Q: A tyrosine on a helix of this target, with a lysine and a histidine close by, gives a binder an aromatic face beside positive charge. The target is a Cro/Cl family transcriptional regulator from Enterobacterales, and the binder is an antibody Fv. What does each mutation to the binder do there? The sequences come first.

Target: MASMTLKEYVDKHGQVRTGVALGVTQIAISKALHSGRTIHISVDDNGTVSAYEIKQFPAKKNARNPCHV

Starting heavy-chain and light-chain: VH: EVQLVESGGGLVQPGGSLRLSCVASGLTVYDYSMSWVRQAPGKGLEWVSAIQAKGDNAYYSDSVKGRFTISRDSSMNTLYLQMDSLRVEDTAVYFCARLGFTVREDDLLPIWYLEYWGQGTLVTVSS VL: QSVVTQPPSVSAAPGQKVTISCSGGSFDIGDLGVSWYQQLPGTAPKLLIYDNNKRASGIPDRFSGSKSGTSATLDITGLQTGDEADYYCGTSDDPLGTWVFGGGTKLTVL

Folding the sequences together gives this model.
Amino acid sequence: MASMTLKEYVDKHGQVRTGVALGVTQIAISKALHSGRTIHISVDDNGTVSAYEIKQFPAKKNARNPCHV
Amino acid sequence: EVQLVESGGGLVQPGGSLRLSCVASGLTVYDYSMSWVRQAPGKGLEWVSAIQAKGDNAYYSDSVKGRFTISRDSSMNTLYLQMDSLRVEDTAVYFCARLGFTVREDDLLPIWYLEYWGQGTLVTVSS
Amino acid sequence: QSVVTQPPSVSAAPGQKVTISCSGGSFDIGDLGVSWYQQLPGTAPKLLIYDNNKRASGIPDRFSGSKSGTSATLDITGLQTGDEADYYCGTSDDPLGTWVFGGGTKLTVL
């Protein structure tokens, strides 16, 4: 199944068009791009563009206490 | 065979309301993105509204926003256009259309087009 | 505001070729895929071409679409009197957000 990162999608289409495709504002796209989250884009069987986040499993222990930043 | 049959057009005064219906056969209205397109007498095509497959996300041209509502009824396999606050410039033949799409794999870009059309219903807004 | 421009009319004799253009001025009309529609007198529009150059089912290959720079083109070869119609290009302004048509081109077959 073809997918790409949010950054790759925005590089191809721009933040405004990406926002329209996902049903969110351009500002939400900008925030997501700078969030450090791993976000991917896919197109479903109805032609709907959607996004999903890949999160580390298991979660990083003690994430509130950043050693070695 | 896919068929789309519009009805509900007629003569109405400015400020009035009408509800257009588009009854589908050979397809399930809920499963496809659907659109209304209008054509004023002697004029070109103007897109009016669309509704996404399998949901309630709807889109409107600036000329009808706030006055028109697209919807559908799965039990009747029917697409609707509720038209309120009608104006003389809304006079047109209204077509129901089913959108098709393909995906450009390189861009993950859905490419939309108006694949099947009904024969239209005339709305006349006149004093 | 996006405006899509077509020539208001074109004409040629049976057997000849015509070319109909579709331009969005400063934006690339074919970026989200241009589709072309034929409207015979007194009838509903019919899809001819989608995604710039793909023919709809049942459309003969004498109808072809292409993209030239930021413009789109419909070519019709081997003109027949039955091709006399209005032709419209259309595209999305954004993915399934809004849609725009060109003003239409009346084809007269002499």

A: Every structure and every verdict here is computed, not measured, so whether any of these designs really binds is unknown. Residues are numbered sequentially along each chain as shown.

The tyrosine is the target's Tyr9. In the starting model, heavy-chain Leu108 packs against it and the nearby target residues Ala2, Ser3 and Met4. Heavy-chain Asp107 forms a salt bridge with the target's Lys12, and light-chain Asp31 forms one with its Arg17. Heavy-chain Phe101 and Pro110 cover a strand region around the target's Val43, Asn46 and Gly47. The starting design is the first current lead.

Q: Take heavy-chain p.Asp106Leu in CDR-H3 with light-chain p.Pro95Met in CDR-L3. How does this mutant fare?

A: It is more likely to bind, by the model, and becomes the current lead. Light-chain Pro95 only grazes the target's Val20, whereas Met95 packs on Tyr9, His13, Arg17 and Ala21. Its neighbor Leu96 also gains contact with Val20 and Ala21. Heavy-chain position 106 touches Met4 and Lys12 lightly before and after. The longer, nonpolar methionine probably helps by covering more surface, though the two mutations are not tested apart.

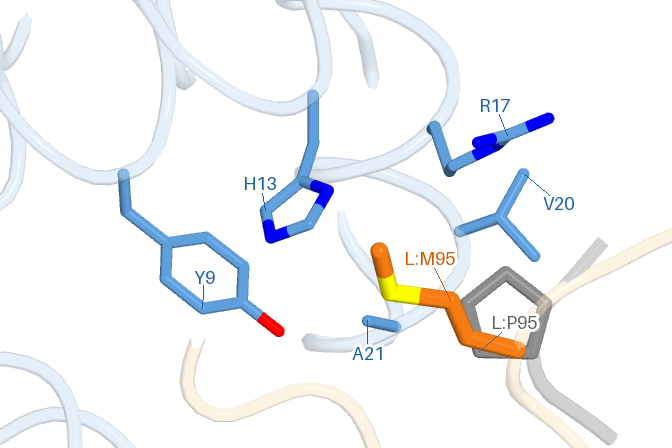
Light-chain p.Pro95Met, with the old side chain in gray, the new one in orange and the target's Tyr9, His13, Arg17, Val20 and Ala21 in blue. Throughout, dashed lines are the polar contacts of just the one model drawn; only those that persist from model to model count as bonds in the text.

Q: What about three CDR-H3 changes together: heavy-chain p.Phe101Tyr, p.Leu108Thr and p.Pro110Ala?

A: This mutant is predicted to weaken binding severely, and the current lead stays. In the lead, Phe101 packs on the target's Asp45, Asn46 and Gly47, Leu108 on Ala2, Ser3, Met4 and Tyr9, and Pro110 on Val43 and Val49. The model finds no reliable placement for the mutant, so there are no new contacts to compare. Threonine and alanine offer less nonpolar surface, which may contribute, but the blame cannot be divided.

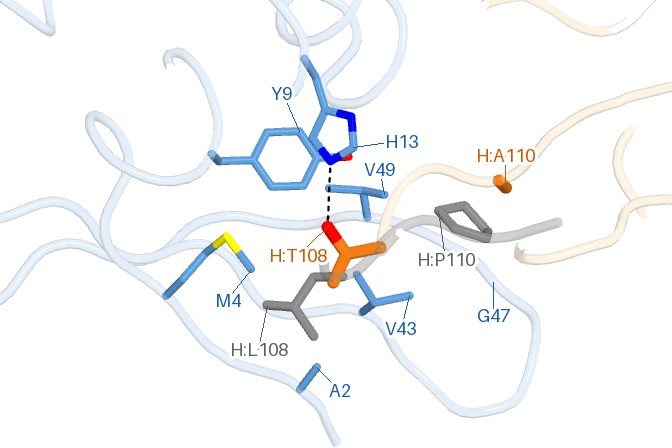
Heavy-chain p.Leu108Thr and p.Pro110Ala near the target's Ala2, Met4, Tyr9, His13, Val43, Gly47 and Val49.

Q: And heavy-chain p.Lys54Leu in CDR-H2 with p.Leu106Ile in CDR-H3?

A: It is far less likely to bind, by the model, so the current lead is unchanged. Both original residues touch the target only lightly: Lys54 at Asp45 and Asn46, Leu106 at Met4 and Lys12. The mutant has no trustworthy pose. Losing a positive charge near the target's Asp45 could matter, but such slight contacts do not really explain so large a drop.

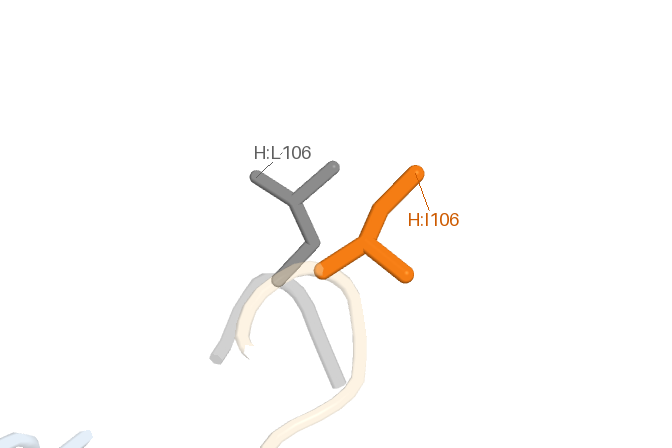
Heavy-chain p.Leu106Ile, with no target residue close enough to be drawn.

Q: Suppose heavy-chain p.Leu108Tyr is paired with p.Pro110Gly, both in CDR-H3.

A: The pair is predicted to be strongly harmful, and the current lead holds. Leu108 contributes packing around Tyr9 and a hydrogen bond from its own backbone to that residue; Pro110 packs on the target's Val43 and Val49. With both replaced, the prediction gives no dependable interface. Glycine has no side chain to cover the valines, a likely part of the problem, but tyrosine's share is unknown.

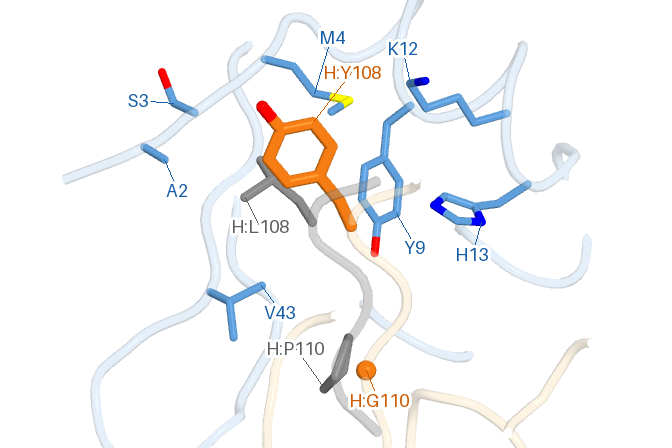
Heavy-chain p.Leu108Tyr and p.Pro110Gly, laid onto the earlier design's pose, near the target's Ala2, Ser3, Met4, Tyr9, Lys12, His13 and Val43.

Q: How does heavy-chain p.Phe101Leu do alongside light-chain p.Asp31Glu in CDR-L1?

A: This mutant is less likely to bind, by the model, and is not carried forward. Leu101 keeps Asn46 and Gly47 but loses Asp45. Glu31 preserves the salt bridge with the target's Arg17, as its matching charge allows. Elsewhere, Leu106 gains a backbone hydrogen bond to Lys12 and Pro110 reaches Gly47, while light-chain Leu96 loses Ala21. Leucine's smaller, non-aromatic side chain may cover the strand region less well.

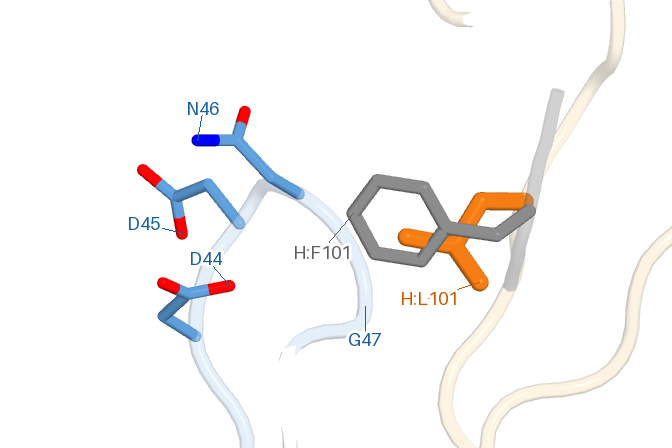
Heavy-chain p.Phe101Leu near the target's Asp44, Asp45, Asn46 and Gly47.

Q: What follows from heavy-chain p.Phe101Pro with light-chain p.Met95Tyr?

A: Binding is predicted to weaken greatly, so the current lead remains. Pro101 still packs on Asn46 and Gly47, without Asp45. Light-chain Tyr95 gives up Met95's contacts with Tyr9, His13, Arg17 and Ala21, keeping only a light touch on Val20. The salt bridge between heavy-chain Asp107 and Lys12 also disappears, as do Pro110's contact with Val43 and Leu96's with Val20. Pro110 gains Gly47, and Leu106 a backbone hydrogen bond to Lys12. Lost packing and lost charge pairing together plausibly outweigh those gains.

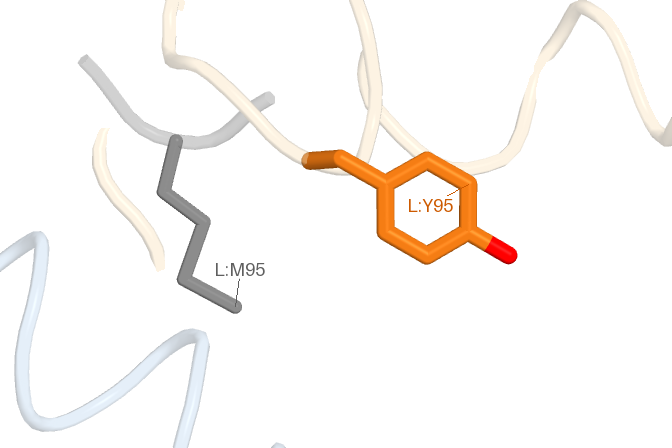
Light-chain p.Met95Tyr, with the old binder laid onto the new pose and no target residue close enough to be drawn.

Q: Now heavy-chain p.Ala53Ser in CDR-H2, p.Trp112Leu in CDR-H3 and light-chain p.Leu32Asn in CDR-L1?

A: By the model, this mutant is far less likely to bind; the current lead stays. The originals sit at three separate places: Ala53 on the target's Asn46, Trp112 on Gly47 and light-chain Leu32 on Arg17. No confident arrangement emerges after the change. Leucine is smaller than tryptophan and asparagine is more polar than leucine, so packing may suffer, but nothing here separates the three.

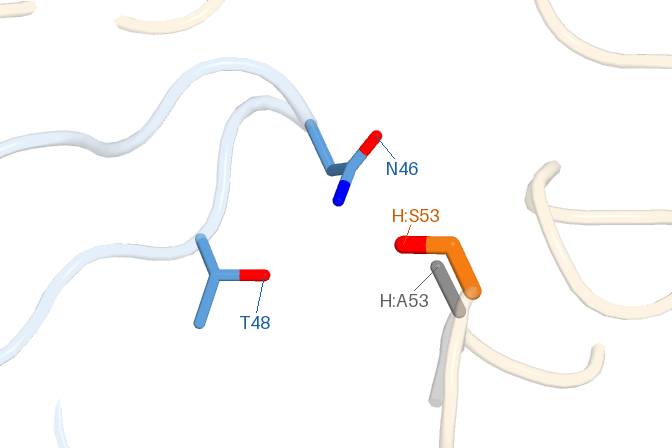
Heavy-chain p.Ala53Ser near the target's Asn46 and Thr48.

Q: What does heavy-chain p.Asp107Pro do together with p.Leu108Asn?

A: The combination is predicted to be very harmful, leaving the current lead in place. The binder shifts on the target. Pro107 merely brushes Met4, having lost both the salt bridge with Lys12 and the backbone hydrogen bond to His13. Asn108 makes only slight contact with Ser3 and Val43. Heavy-chain Leu109 moves from His13 to Met4 and Lys12, and light-chain Asp31 loses Arg17. Light-chain Asp94 gives up Val20 for a hydrogen bond to Tyr9. Proline has no charge to offer Lys12, a probable part of the loss.

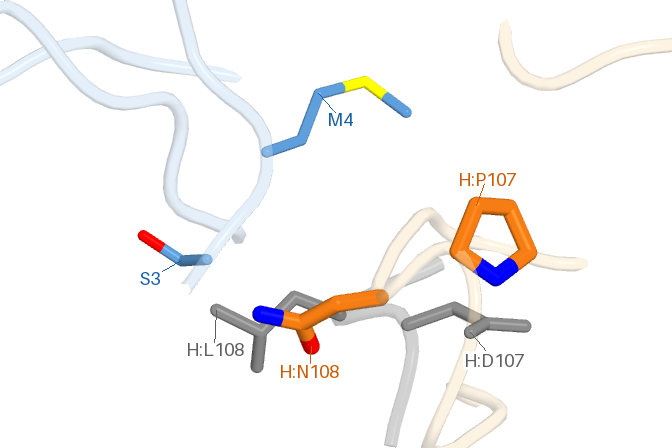
Heavy-chain p.Leu108Asn and p.Asp107Pro, with the old binder laid onto the new pose, near the target's Ser3 and Met4.

Q: Consider heavy-chain p.Gln52Thr in CDR-H2 and p.Pro110Gln in CDR-H3.

A: Together they are predicted to weaken binding severely, and neither is kept. Gln52 has only a faint contact with the target's Thr48, while Pro110 packs on Val43 and Val49. The mutant's placement is too uncertain to read. Polar glutamine is a poorer match for two valines, which may explain part of the result.

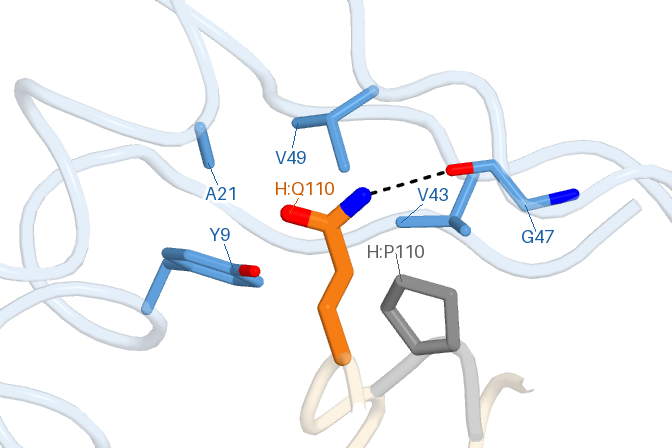
Heavy-chain p.Pro110Gln near the target's Tyr9, Ala21, Val43, Gly47 and Val49.

Q: How about heavy-chain p.Leu108Tyr with two CDR-L3 changes, light-chain p.Asp94Glu and p.Leu96Val?

A: This mutant is much less likely to bind, by the model, so the current lead is retained. Leu108 anchors the patch around Tyr9, light-chain Asp94 packs on Val20, and Leu96 packs on Val20 and Ala21. No settled pose shows what replaces them. Valine is shorter than leucine and may cover the helix less, but the contacts cannot assign the loss.

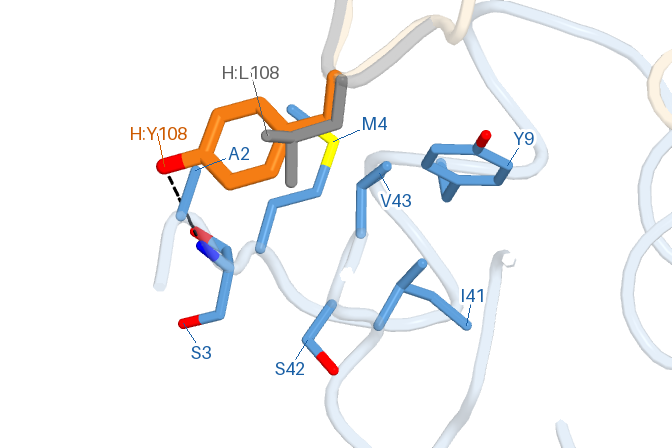
Heavy-chain p.Leu108Tyr near the target's Ala2, Ser3, Met4, Tyr9, Ile41, Ser42 and Val43.

Q: And heavy-chain p.Asp107Glu with p.Leu108Tyr?

A: It is predicted to be harmful, though not drastically, and the current lead stands. Glu107 packs on Lys12 and keeps the backbone hydrogen bond to His13, but the salt bridge is gone. Tyr108 keeps its backbone hydrogen bond to Tyr9 and its packing on Ser3, Met4 and Tyr9; its side chain adds a hydrogen bond to the backbone of Ala2. Pro110 gains Gly47. The missing charge pairing is a reasonable suspect, since most other contacts survive.

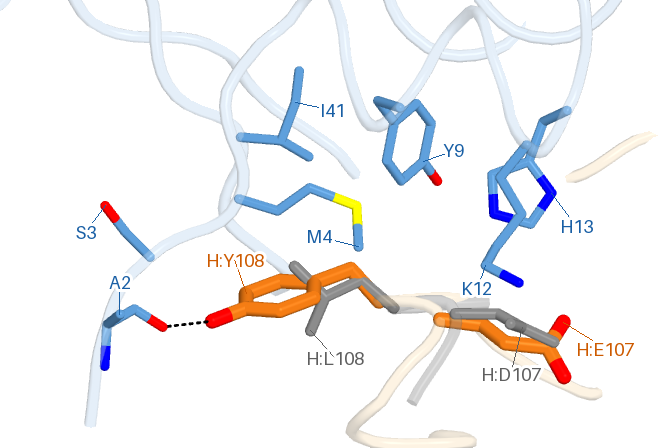
Heavy-chain p.Leu108Tyr and p.Asp107Glu near the target's Ala2, Ser3, Met4, Tyr9, Lys12, His13 and Ile41.

Q: What happens with heavy-chain p.Leu109Phe and light-chain p.Leu96Met?

A: The model calls this mutant far less likely to bind, and the current lead is unchanged. Phe109 actually reaches more of the target, packing on Tyr9, His13 and Arg17 where Leu109 packs on His13 alone. Met96, however, only skims Val20. Asp107 loses its salt bridge with Lys12, Leu108 trades Tyr9 for Val43, and Pro110 trades Val43 for Gly47. Leu106 gains a backbone hydrogen bond to Lys12. The bulkier phenylalanine may disturb its neighbors, but that is an inference from a paired change.

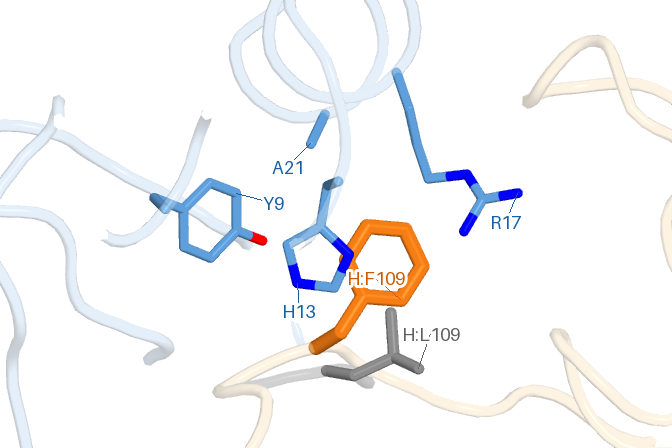
Heavy-chain p.Leu109Phe near the target's Tyr9, His13, Arg17 and Ala21.

Q: Next, heavy-chain p.Leu106Glu with light-chain p.Met95Pro, which restores the starting residue at light-chain position 95?

A: Binding is predicted to weaken sharply, so the current lead keeps Leu106 and Met95. Pro95 retains only a light touch on Val20. Glu106 makes a backbone hydrogen bond to Lys12, and Leu108 gains Ile41 and Val43. Against that, Asp107 loses its salt bridge with Lys12, light-chain Leu32 loses Arg17, and Asp94 loses Val20. The shorter proline probably gives up useful nonpolar cover, as the first mutant also suggests.

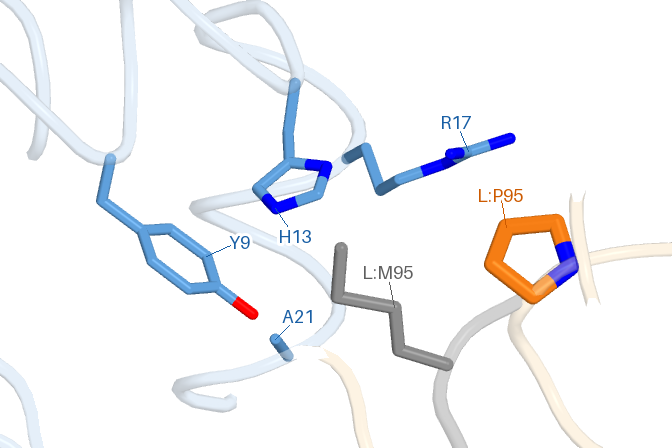
Light-chain p.Met95Pro near the target's Tyr9, His13, Arg17 and Ala21.

Q: What is the verdict on heavy-chain p.Phe101His with p.Leu109Ile?

A: This mutant is predicted to strengthen binding and becomes the current lead, carrying both mutations. The His101 side chain hydrogen-bonds to the backbone of the target's Asp45 and Gly47 while packing on Asn46 and Gly47. Ile109 keeps Leu109's contact with His13. Leu108 also gains Val43, Pro110 gains Gly47, and light-chain Met95 gains Val49. Adding polar contacts while keeping an aromatic ring is a likely advantage at position 101.

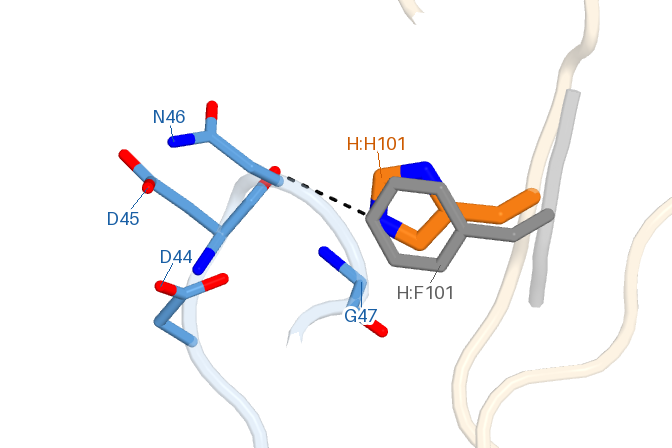
Heavy-chain p.Phe101His near the target's Asp44, Asp45, Asn46 and Gly47.

Q: From that lead, what do heavy-chain p.His101Tyr, p.Leu106Glu and p.Leu108Val do?

A: They are predicted to be helpful as a set, and all three enter the current lead. Tyr101 reproduces the histidine's side-chain hydrogen bonds to the backbone of Asp45 and Gly47 and its packing on Asn46 and Gly47. Glu106 still touches Met4 and Lys12 only lightly. Val108 holds Ala2, Ser3, Met4 and Tyr9, along with the backbone hydrogen bond to Tyr9, and exchanges Val43 for Ser42. Heavy-chain Glu105 gains Ala2. These changes are small, so the contacts do not clearly explain the improvement.

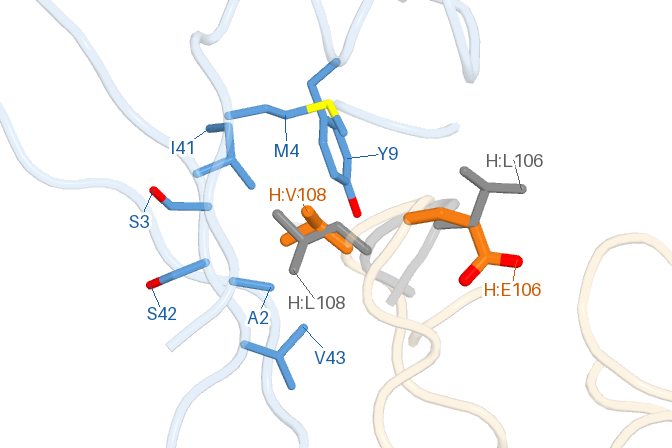
Heavy-chain p.Leu108Val and p.Leu106Glu near the target's Ala2, Ser3, Met4, Tyr9, Ile41, Ser42 and Val43.

Q: Which design finishes ahead, and how does it differ from the start?

A: The overall best is this latest lead, which the model rates far more likely to bind than the starting design. It carries heavy-chain p.Phe101Tyr, p.Asp106Glu, p.Leu108Val and p.Leu109Ile, plus light-chain p.Pro95Met.

Final heavy-chain and light-chain: VH: EVQLVESGGGLVQPGGSLRLSCVASGLTVYDYSMSWVRQAPGKGLEWVSAIQAKGDNAYYSDSVKGRFTISRDSSMNTLYLQMDSLRVEDTAVYFCARLGYTVREEDVIPIWYLEYWGQGTLVTVSS VL: QSVVTQPPSVSAAPGQKVTISCSGGSFDIGDLGVSWYQQLPGTAPKLLIYDNNKRASGIPDRFSGSKSGTSATLDITGLQTGDEADYYCGTSDDMLGTWVFGGGTKLTVL

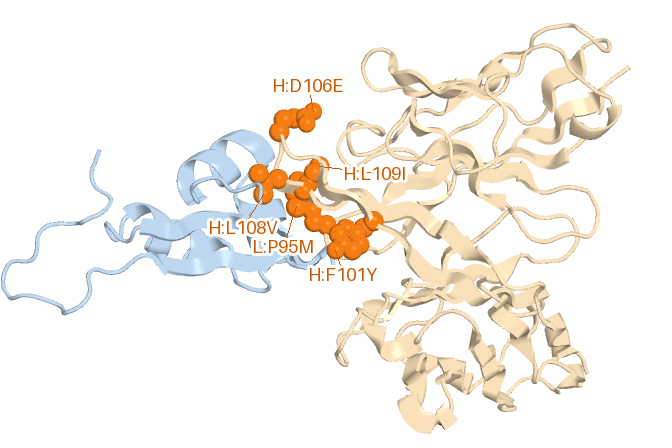
The whole final complex, with the target in pale blue, the binder in pale orange and the side chains that differ from the start as orange spheres.

Q: So what does this target want from a binder?

A: The predictions favor a nonpolar, mid-sized side chain at heavy-chain position 108, against Ala2, Ser3, Met4 and Tyr9. Leucine and valine serve there, while threonine, asparagine and tyrosine appear only in weaker mutants, always with other changes. Next to it, Asp107 is best kept for Lys12: the glutamate and proline versions both lose the salt bridge.

At heavy-chain 101, they favor an aromatic residue that can also hydrogen-bond to the backbone of Asp45 and Gly47. Histidine and tyrosine both do so in leads, although tyrosine also appears in one failed combination. Leucine and proline fare worse in company. Pro110 is worth keeping beside Val43, Gly47 and Val49, since every mutant with alanine, glycine or glutamine there does badly, though never alone. At 109, leucine or isoleucine suits His13; phenylalanine comes with a large predicted loss, again in a pair.

On the light-chain, Met95 is favored for its broad cover of the helix, over proline or tyrosine. Leu96 supports it at Val20 and Ala21, and an acid at position 31 can pair with Arg17. Heavy-chain 106 is a lighter contact: leucine and glutamate both occur in leads, yet both also occur in weaker mutants, so its preference stays open. So do those of heavy-chain 52, 53, 54 and 112 and light-chain 32 and 94, which change only within failed combinations.